An exposed protein surface that mixes greasy and charged side chains poses an awkward chemical problem: a binder has to shield the former from water without leaving the latter buried and unpaired. Such a site, mostly helical and bordered by strands and a loop, was offered by a YCII-related domain-containing protein from Cellulomonas. All structures and binding effects described here were computed, and none was measured.

Target sequence: MTEYMVMLHRVDEHEEALPPEALARSWEAHLAFRAYCDAQGWSVRSQAALRPSRRSRSVRPSGDGFTVTDGPYAETAEQLGGFYLVTTDDLDALTDAVGPMLVNGGTVEIRPTVTYVDGRPVPEDPSLVGHAS

Starting design, a 91-residue minibinder: MDDEEKKELAFRFMNVMQELLQMSPGNGEELRDEVEEKVKTQLGLEDLGFSEEEVERLIDLFVEFHLAYKSGDLEKAMRVFREIKDALMKR

Folding the sequences together gives this model.
Amino acid sequence: MTEYMVMLHRVDEHEEALPPEALARSWEAHLAFRAYCDAQGWSVRSQAALRPSRRSRSVRPSGDGFTVTDGPYAETAEQLGGFYLVTTDDLDALTDAVGPMLVNGGTVEIRPTVTYVDGRPVPEDPSLVGHAS
Amino acid sequence: MDDEEKKELAFRFMNVMQELLQMSPGNGEELRDEVEEKVKTQLGLEDLGFSEEEVERLIDLFVEFHLAYKSGDLEKAMRVFREIKDALMKR
Repeated sequence: MTEYMVMLHRVDEHEEALPPEALARSWEAHLAFRAYCDAQGWSVRSQAALRPSRRSRSVRPSGDGFTVTDGPYAETAEQLGGFYLVTTDDLDALTDAVGPMLVNGGTVEIRPTVTYVDGRPVPEDPSLVGHAS
Repeated sequence: MDDEEKKELAFRFMNVMQELLQMSPGNGEELRDEVEEKVKTQLGLEDLGFSEEEVERLIDLFVEFHLAYKSGDLEKAMRVFREIKDALMKR
């Protein structure tokens, strides 16, 4: 079993322009995804929908201190809009299961999290990476 | 409700639904009390003009959803989910 972060990326302006009925279809698709995970015995440890990226605050190293900026990270069109933390032993099935959540466009990114045992990170199993990076 | 209020309610609704999915299989009275607490504290329905009767009906529907979902009747669970969605969005 490996835990994955399932990240939903979307253009904030497109999301904000959706009529309520399209947003409701997205709700249904997300609930169906969660129900599918539960039916497979895949634990969902956490999930959240995020506010638009204009509500973000970023902190970066800058010289000998830090720079703080508010608002969207202007260098990318898609921004993180939500996530799930899903534990599964079947990445291919998880990959197939996320598609319906893209009913209004966007991109899903699935990335394994680091596993810790006794406070130390466990090395990633090479078989779960697929191809050599 | 205007479109902005509906979209805010949609975010709150999704978070409540996901919390309900994580709850243990409930018993009747304790389940309803916990659902009522989540609905009343997290959705802000009074601030959006929902009546006490509408809120009580929604609490009952959320309970029905949870029971159907946890019993494995996913078709019924999704049907009840749509009924909740419609009740929230018709305003």

Below, target residues are always marked as such, and all others belong to the binder. The starting design met the target with helices 1, 3 and 4. A10, F13, M14, F81 and M89 gathered around target W27, while L21, F65, M78 and F81 covered target L31. Salt bridges joined E8 to target R51, and R82 and K85 to target E28. Each trial was built on the running best and compared with it.

Trial 1, D3Y+E8Y+Y69M, was predicted to diminish binding. D3 and E8 on helix 1 had rested on target P20 and paired with target R51, respectively, and Y69 on helix 3 had hydrogen-bonded to target D38. The new side chains could reproduce neither the salt bridge nor that bond, but the variant had no reliable placement, so the cause remained open. It was dropped.

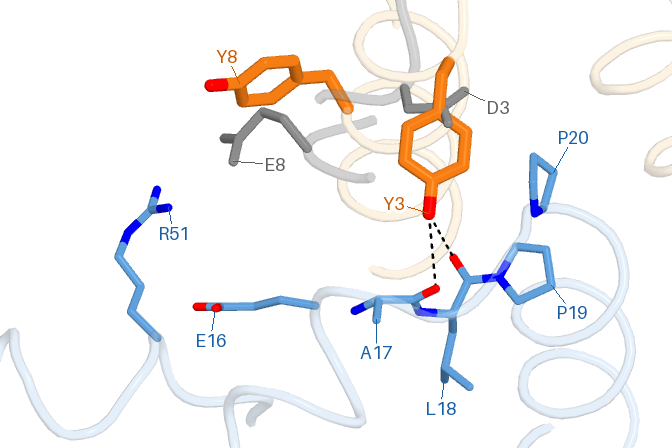
D3Y and E8Y near target P20 and R51, with old side chains in gray, new ones in orange and target residues in blue. Throughout, dashed lines are the polar contacts of just the one model drawn; the text counts only contacts that most of the models share.

In trial 2, D3F left predicted binding essentially unchanged. The phenylalanine spread over target L18, P19 and P20, where the aspartate had reached only the last of these. Extra contact at the exposed start of helix 1 apparently bought little, and the starting design remained the running best.

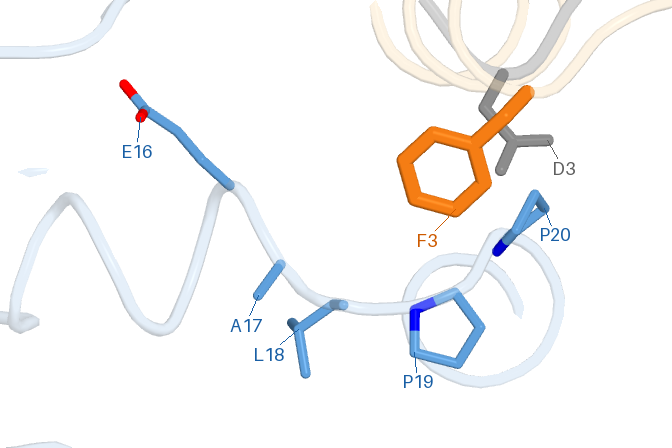
D3F beside target L18, P19 and P20.

Trial 3 introduced Q18M+L21I, which was predicted to stabilize the complex. Both helix 1 positions kept their partners: M18 lay against target Q47, and I21 against target L31 and R34. Methionine is cheaper to remove from water than glutamine, and isoleucine may have fitted more snugly, but the contacts did not explain the gain. The pair was carried forward.

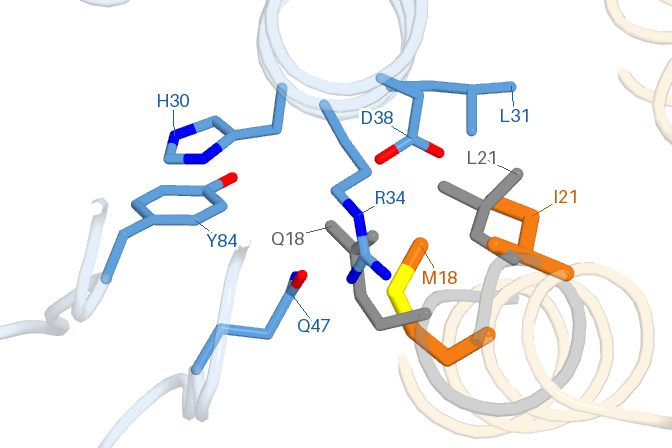
L21I and Q18M near target L31, R34 and Q47.

For E8K+M14Q+F81I, trial 4 predicted a large loss of binding. M14 had packed against target W27, and F81 on helix 4 had spanned target W27, E28 and L31. A polar amide and a smaller, branched side chain plausibly covered this hydrophobic patch less well, while K8 put a positive charge where E8 had grazed target R51. No dependable pose emerged, and the set was discarded.

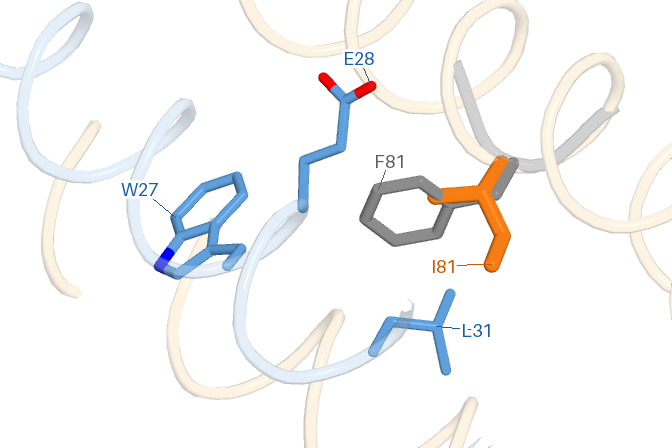
F81I near target W27, E28 and L31, with the variant laid onto the earlier design's pose.

K7I+Y69E+M78Q, in trial 5, was predicted to destabilize the complex severely. K7 had donated hydrogen bonds to the backbone of target E16 and L18, which an isoleucine side chain cannot do. E69 risked repelling target D38, and Q78 made a contact with target L31 and A32 more polar. These remained inferences, since the variant could not be positioned with confidence, and none of the replacements was kept.

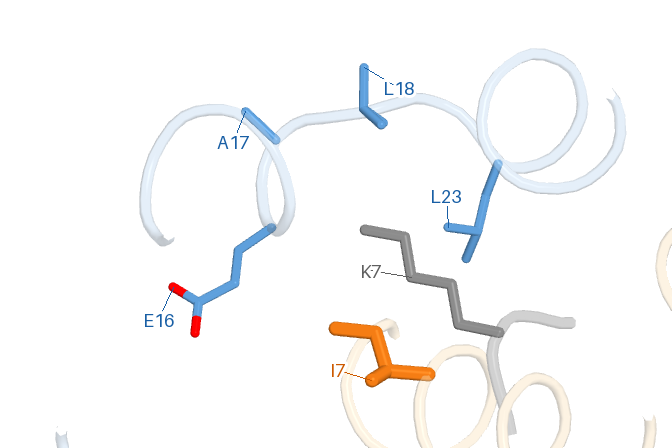
K7I near target E16, L18 and L23.

Trial 6 combined K7H+Y69F+R82K and was predicted to diminish binding sharply. Chemically these were modest changes, yet the pose became uncertain. F69 lacked the hydroxyl that Y69 had offered target D38, a possible cause, though K7's backbone bonds and R82's salt bridge to target E28 were also at stake. The running best stood.

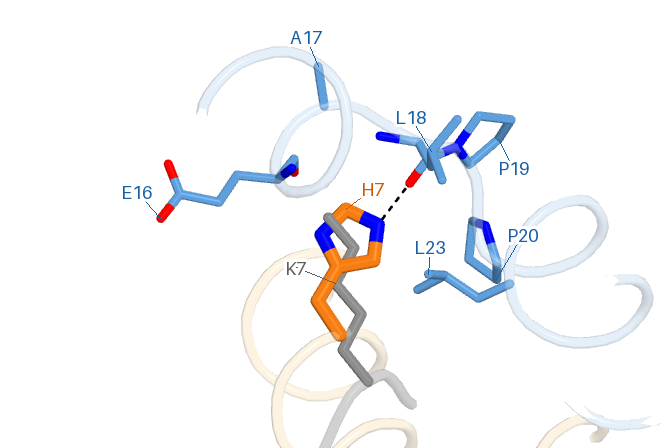
K7H alongside target E16, L18 and L23.

With D3G+A10G+F65V+M89Y, trial 7 gave a complex predicted to be far less stable. A10 and M89 had flanked target W27, and F65 on helix 3 had covered target L31. Valine has less reach than phenylalanine, tyrosine is more rigid than methionine, and glycines can loosen a helix. Without a trustworthy pose these effects could not be separated, and the variant was set aside.

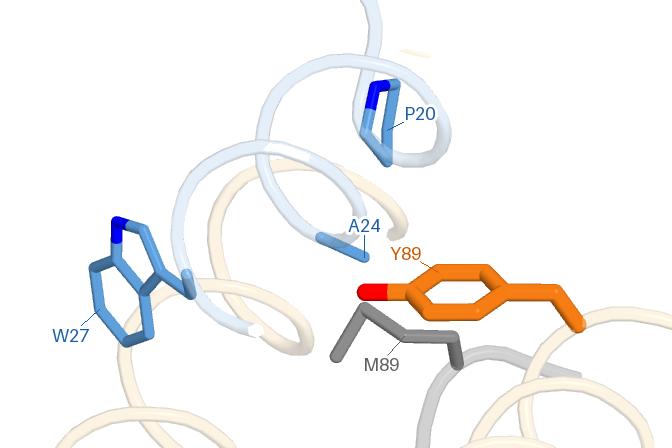
M89Y near target P20, A24 and W27.

Trial 8, F11D, was predicted to have little effect on binding. In the running best, F11 only brushed target W27 and R51. The aspartate stayed loosely near target W27 and formed no salt bridge with the arginine. That so drastic a replacement mattered so little suggested a peripheral position, and it was not adopted.

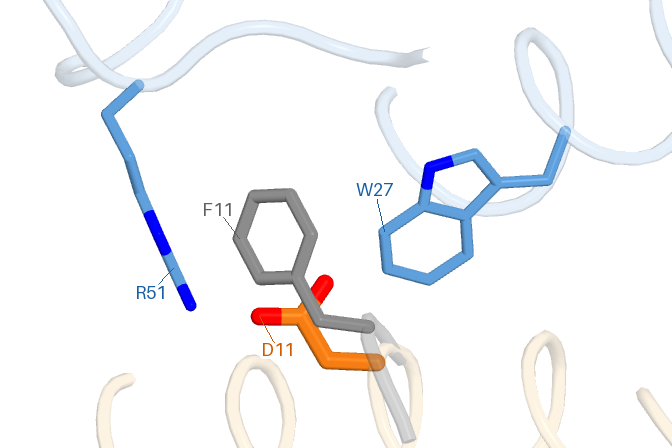
F11D with target W27 and R51.

In trial 9, M17E+F65H+Y69T+F81L was predicted to destabilize the complex greatly. M17, F65 and F81 had all been within reach of target L31, so that leucine's surroundings would have become more polar and less well filled. Threonine was probably also too short to replace Y69 at target D38. The variant found no convincing pose and was abandoned.

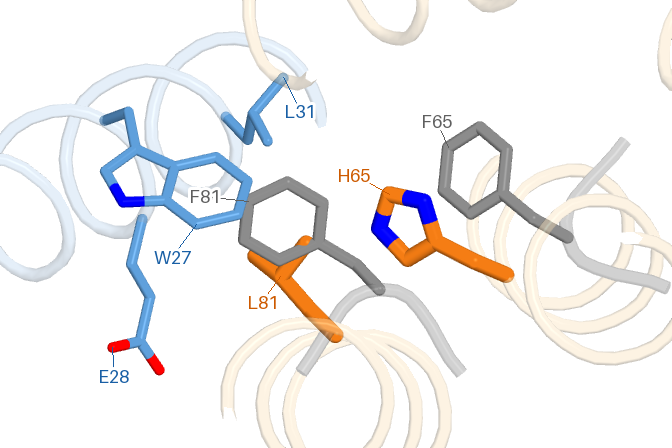
F81L and F65H around target W27, E28 and L31.

Trial 10 tested K6Y+E8Y+F65M+Y69M, and predicted binding fell steeply. K6 had leaned on target P20 and E8 had lain near target R51, while the helix 3 rings had covered target L31, A35 and D38. Flexible methionines may have been poor substitutes for those flat rings, though no firm pose was available to show it. Nothing was retained.

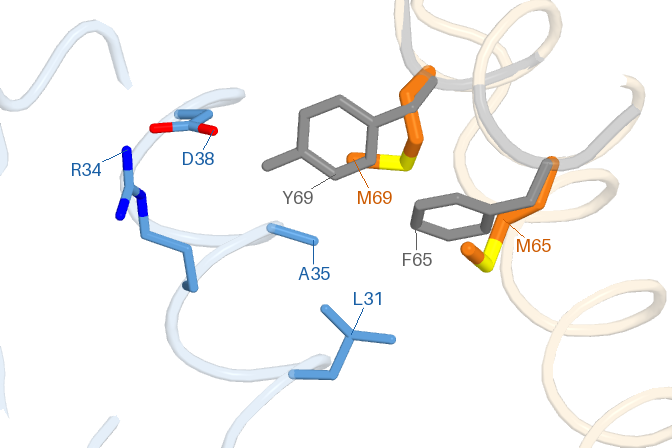
Y69M and F65M near target L31, A35 and D38, with the variant laid onto the earlier design's pose.

K7H+F81L, trial 11, was predicted to diminish binding. H7 lost the lysine's backbone hydrogen bonds and only skimmed target E16 and L23. L81 still met target E28 and L31 but no longer reached target W27. Around target L31, F65 and M78 lost contact as M14 and M17 gained it, suggesting that the smaller side chain at 81 had rearranged the central packing. The replacements were not tested separately, and the pair was dropped.

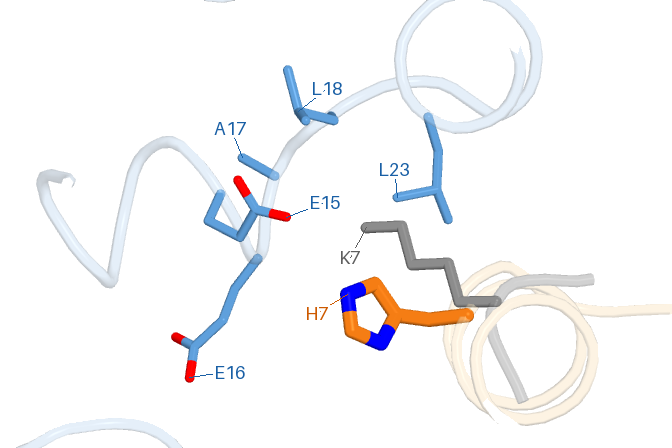
K7H close to target E16, L18 and L23.

Trial 12, A10S+F11Y+R82K, was predicted to leave stability about where it was. K82 preserved the salt bridge to target E28, so either positive side chain seemed to serve. S10 made only glancing contact with target L23 and W27, as did Y11 with target E15 and R51. Y69 stopped packing on target D38. The running best did not change.

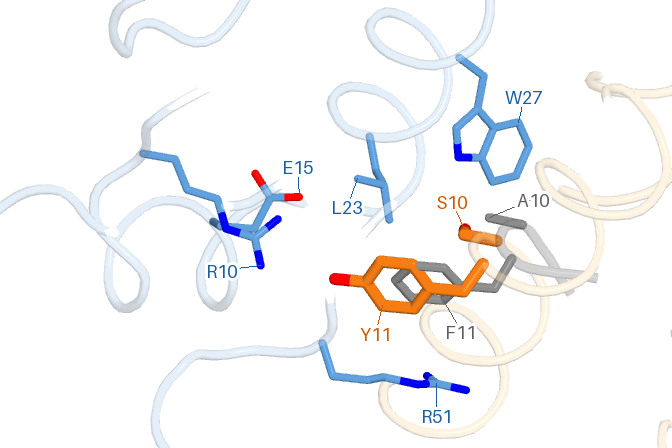
F11Y and A10S near target E15, L23, W27 and R51.

In trial 13, D3E+A10G+F11Y+K85N was predicted to boost binding. E3 touched target P20 only lightly, G10 eased away from target W27, and Y11 remained marginal. N85 on helix 4 gave up the lysine's salt bridge to target E28 and most of its packing on target A24 and W27. Elsewhere, M14 and M17 settled onto target L31, while F65 left it and K7 lost its bond to target L18. The binder may have reseated slightly, but the contacts offered no clear explanation. All four replacements entered the running best.

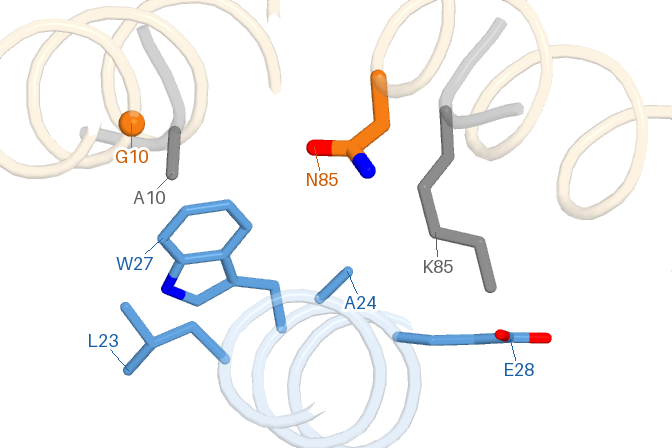
K85N and A10G near target A24, W27 and E28.

Trial 14 made E3A+M14I+Q22L, which was predicted to diminish binding substantially. Positions 3 and 22 had been only loosely engaged, whereas M14 had bridged target W27 and L31. I14 kept only the tryptophan contact, M18 came off target Q47, and M89 came off target W27. The long, unbranched methionine probably suited this spot better than isoleucine, and the variant was rejected.

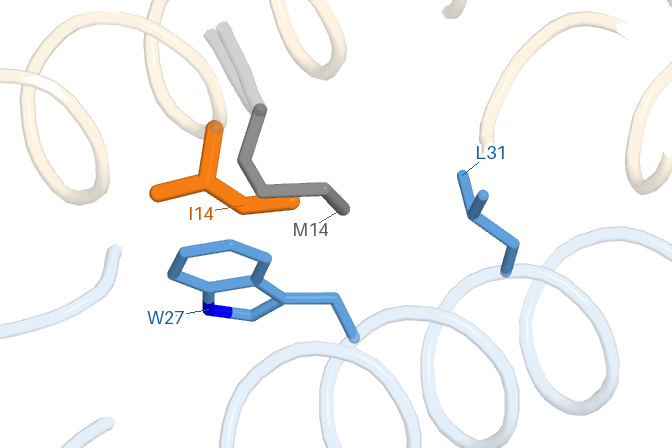
M14I beside target W27 and L31.

M14G+R82F followed in trial 15, with the complex predicted to be strongly destabilized. Glycine removed the side chain that had covered target W27 and L31, and phenylalanine removed R82's charge pairing with target E28. That would leave both a cavity and a less compensated acid, although no credible pose confirmed either. Neither replacement was kept.

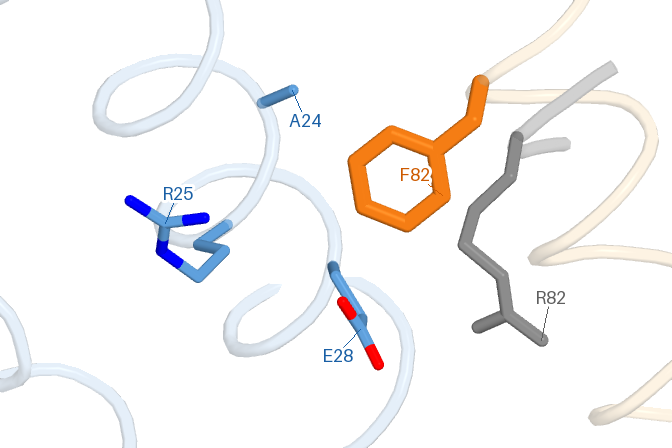
R82F near target A24, R25 and E28.

Trial 16, N85F, was predicted to stabilize the complex. Where the asparagine had barely reached target A24 and W27, the ring packed against target P20, L23, A24 and W27, a nonpolar stretch well suited to a large aromatic side chain. The gain came despite M89 leaving target W27, M18 leaving target L31 and K7 approaching the like-charged target R54. Y11 also gained contact with target R51, and M78 with target E28. F85 was carried forward.

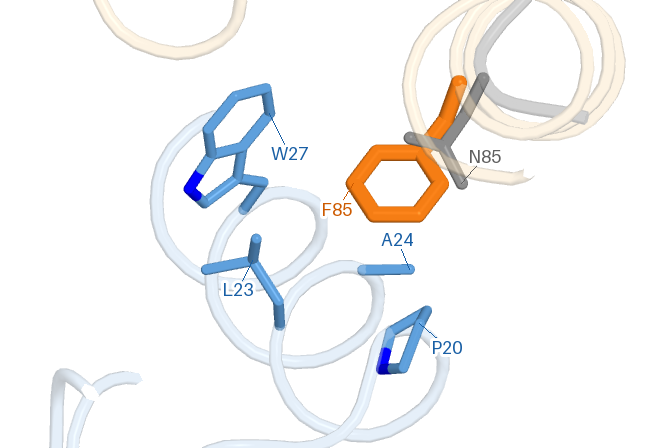
N85F with target P20, L23, A24 and W27.

In trial 17, K7H+Q22D+M78L was predicted to boost binding. H7, likely neutral, relieved the charge conflict with target R54 and hydrogen-bonded to the backbone of target E16. D22 turned a faint contact with target R34 into a salt bridge, and M18 and Y69 also engaged that residue. L78 retained target E28 and L31 while releasing target A32. Better charge matching was a plausible reason, though no replacement could be credited alone. K7H's presence in earlier losses evidently did not rule it out, and this variant became the running best.

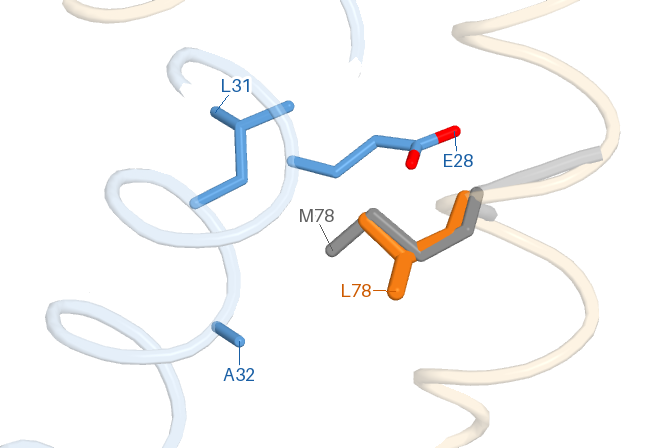
M78L against target E28, L31 and A32.

Trial 18, F13I+Y69L+M89A+K90R, was predicted to destabilize the complex markedly. I13 lost the ring's contact with target W27. L69 barely reached target A35 and could not make Y69's hydrogen bonds to target D38 and the backbone of target R34 and A35. A89 gave up a faint touch on target L23, and R90, in the terminal loop, did not maintain K90's hold on target P20 and E21. H7 also lost its backbone bond. New packing by H7, Y11 and M18 evidently fell short of compensating, and the set was discarded.

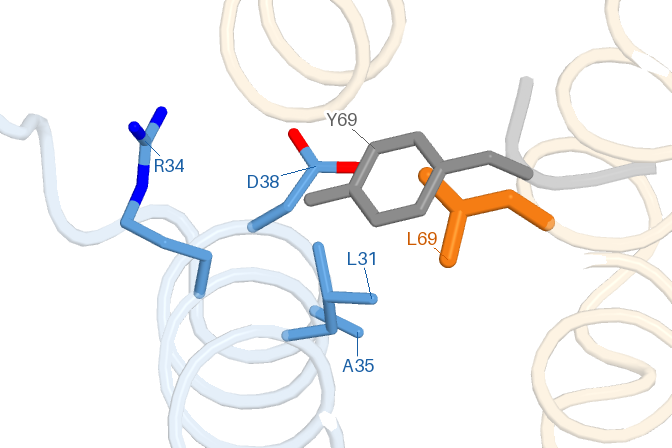
Y69L near target R34, A35 and D38.

The best design overall was that of trial 17, with a confidently modelled interface and predicted binding far better than at the start. Relative to the starting design, it carried D3E+K7H+A10G+F11Y+Q18M+L21I+Q22D+M78L+K85F.

Final sequence: MDEEEKHELGYRFMNVMMELIDMSPGNGEELRDEVEEKVKTQLGLEDLGFSEEEVERLIDLFVEFHLAYKSGDLEKALRVFREIFDALMKR

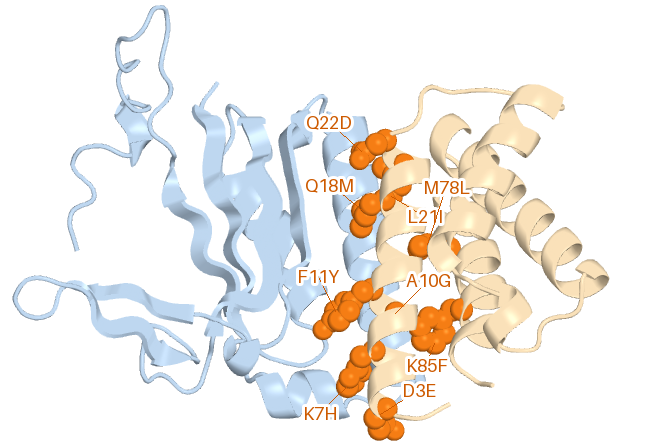
The whole final complex, with the target in pale blue, the binder in pale orange and side chains that differ from the start as orange spheres.

For this target, the predictions favored broad hydrophobic cover of one helix face: F13, M14 and F81 on target W27, and M17, F65, L78 and F81 on target L31. An aromatic ring at 85 extended that cover to target P20, L23 and A24, and was the only gain traced to a single replacement. Tyrosine at 69 supplied both packing and hydrogen bonding around target A35 and D38, with nonpolar M18 and I21 against target R34 nearby.

Around the edge, the predictions favored complementary charges: D22 for target R34, E8 for target R51, a positive side chain at 82 for target E28, and K90 for target E21. Position 7 suited a hydrogen-bond donor for the backbone of target E16, preferably one without a positive charge near target R54. Positions 3 and 11 were tolerant. The changes to avoid were smaller or more polar side chains at 14, 65 and 81, and any departure from tyrosine at 69. Every variant altering those positions was predicted to bind worse, although each also carried other replacements.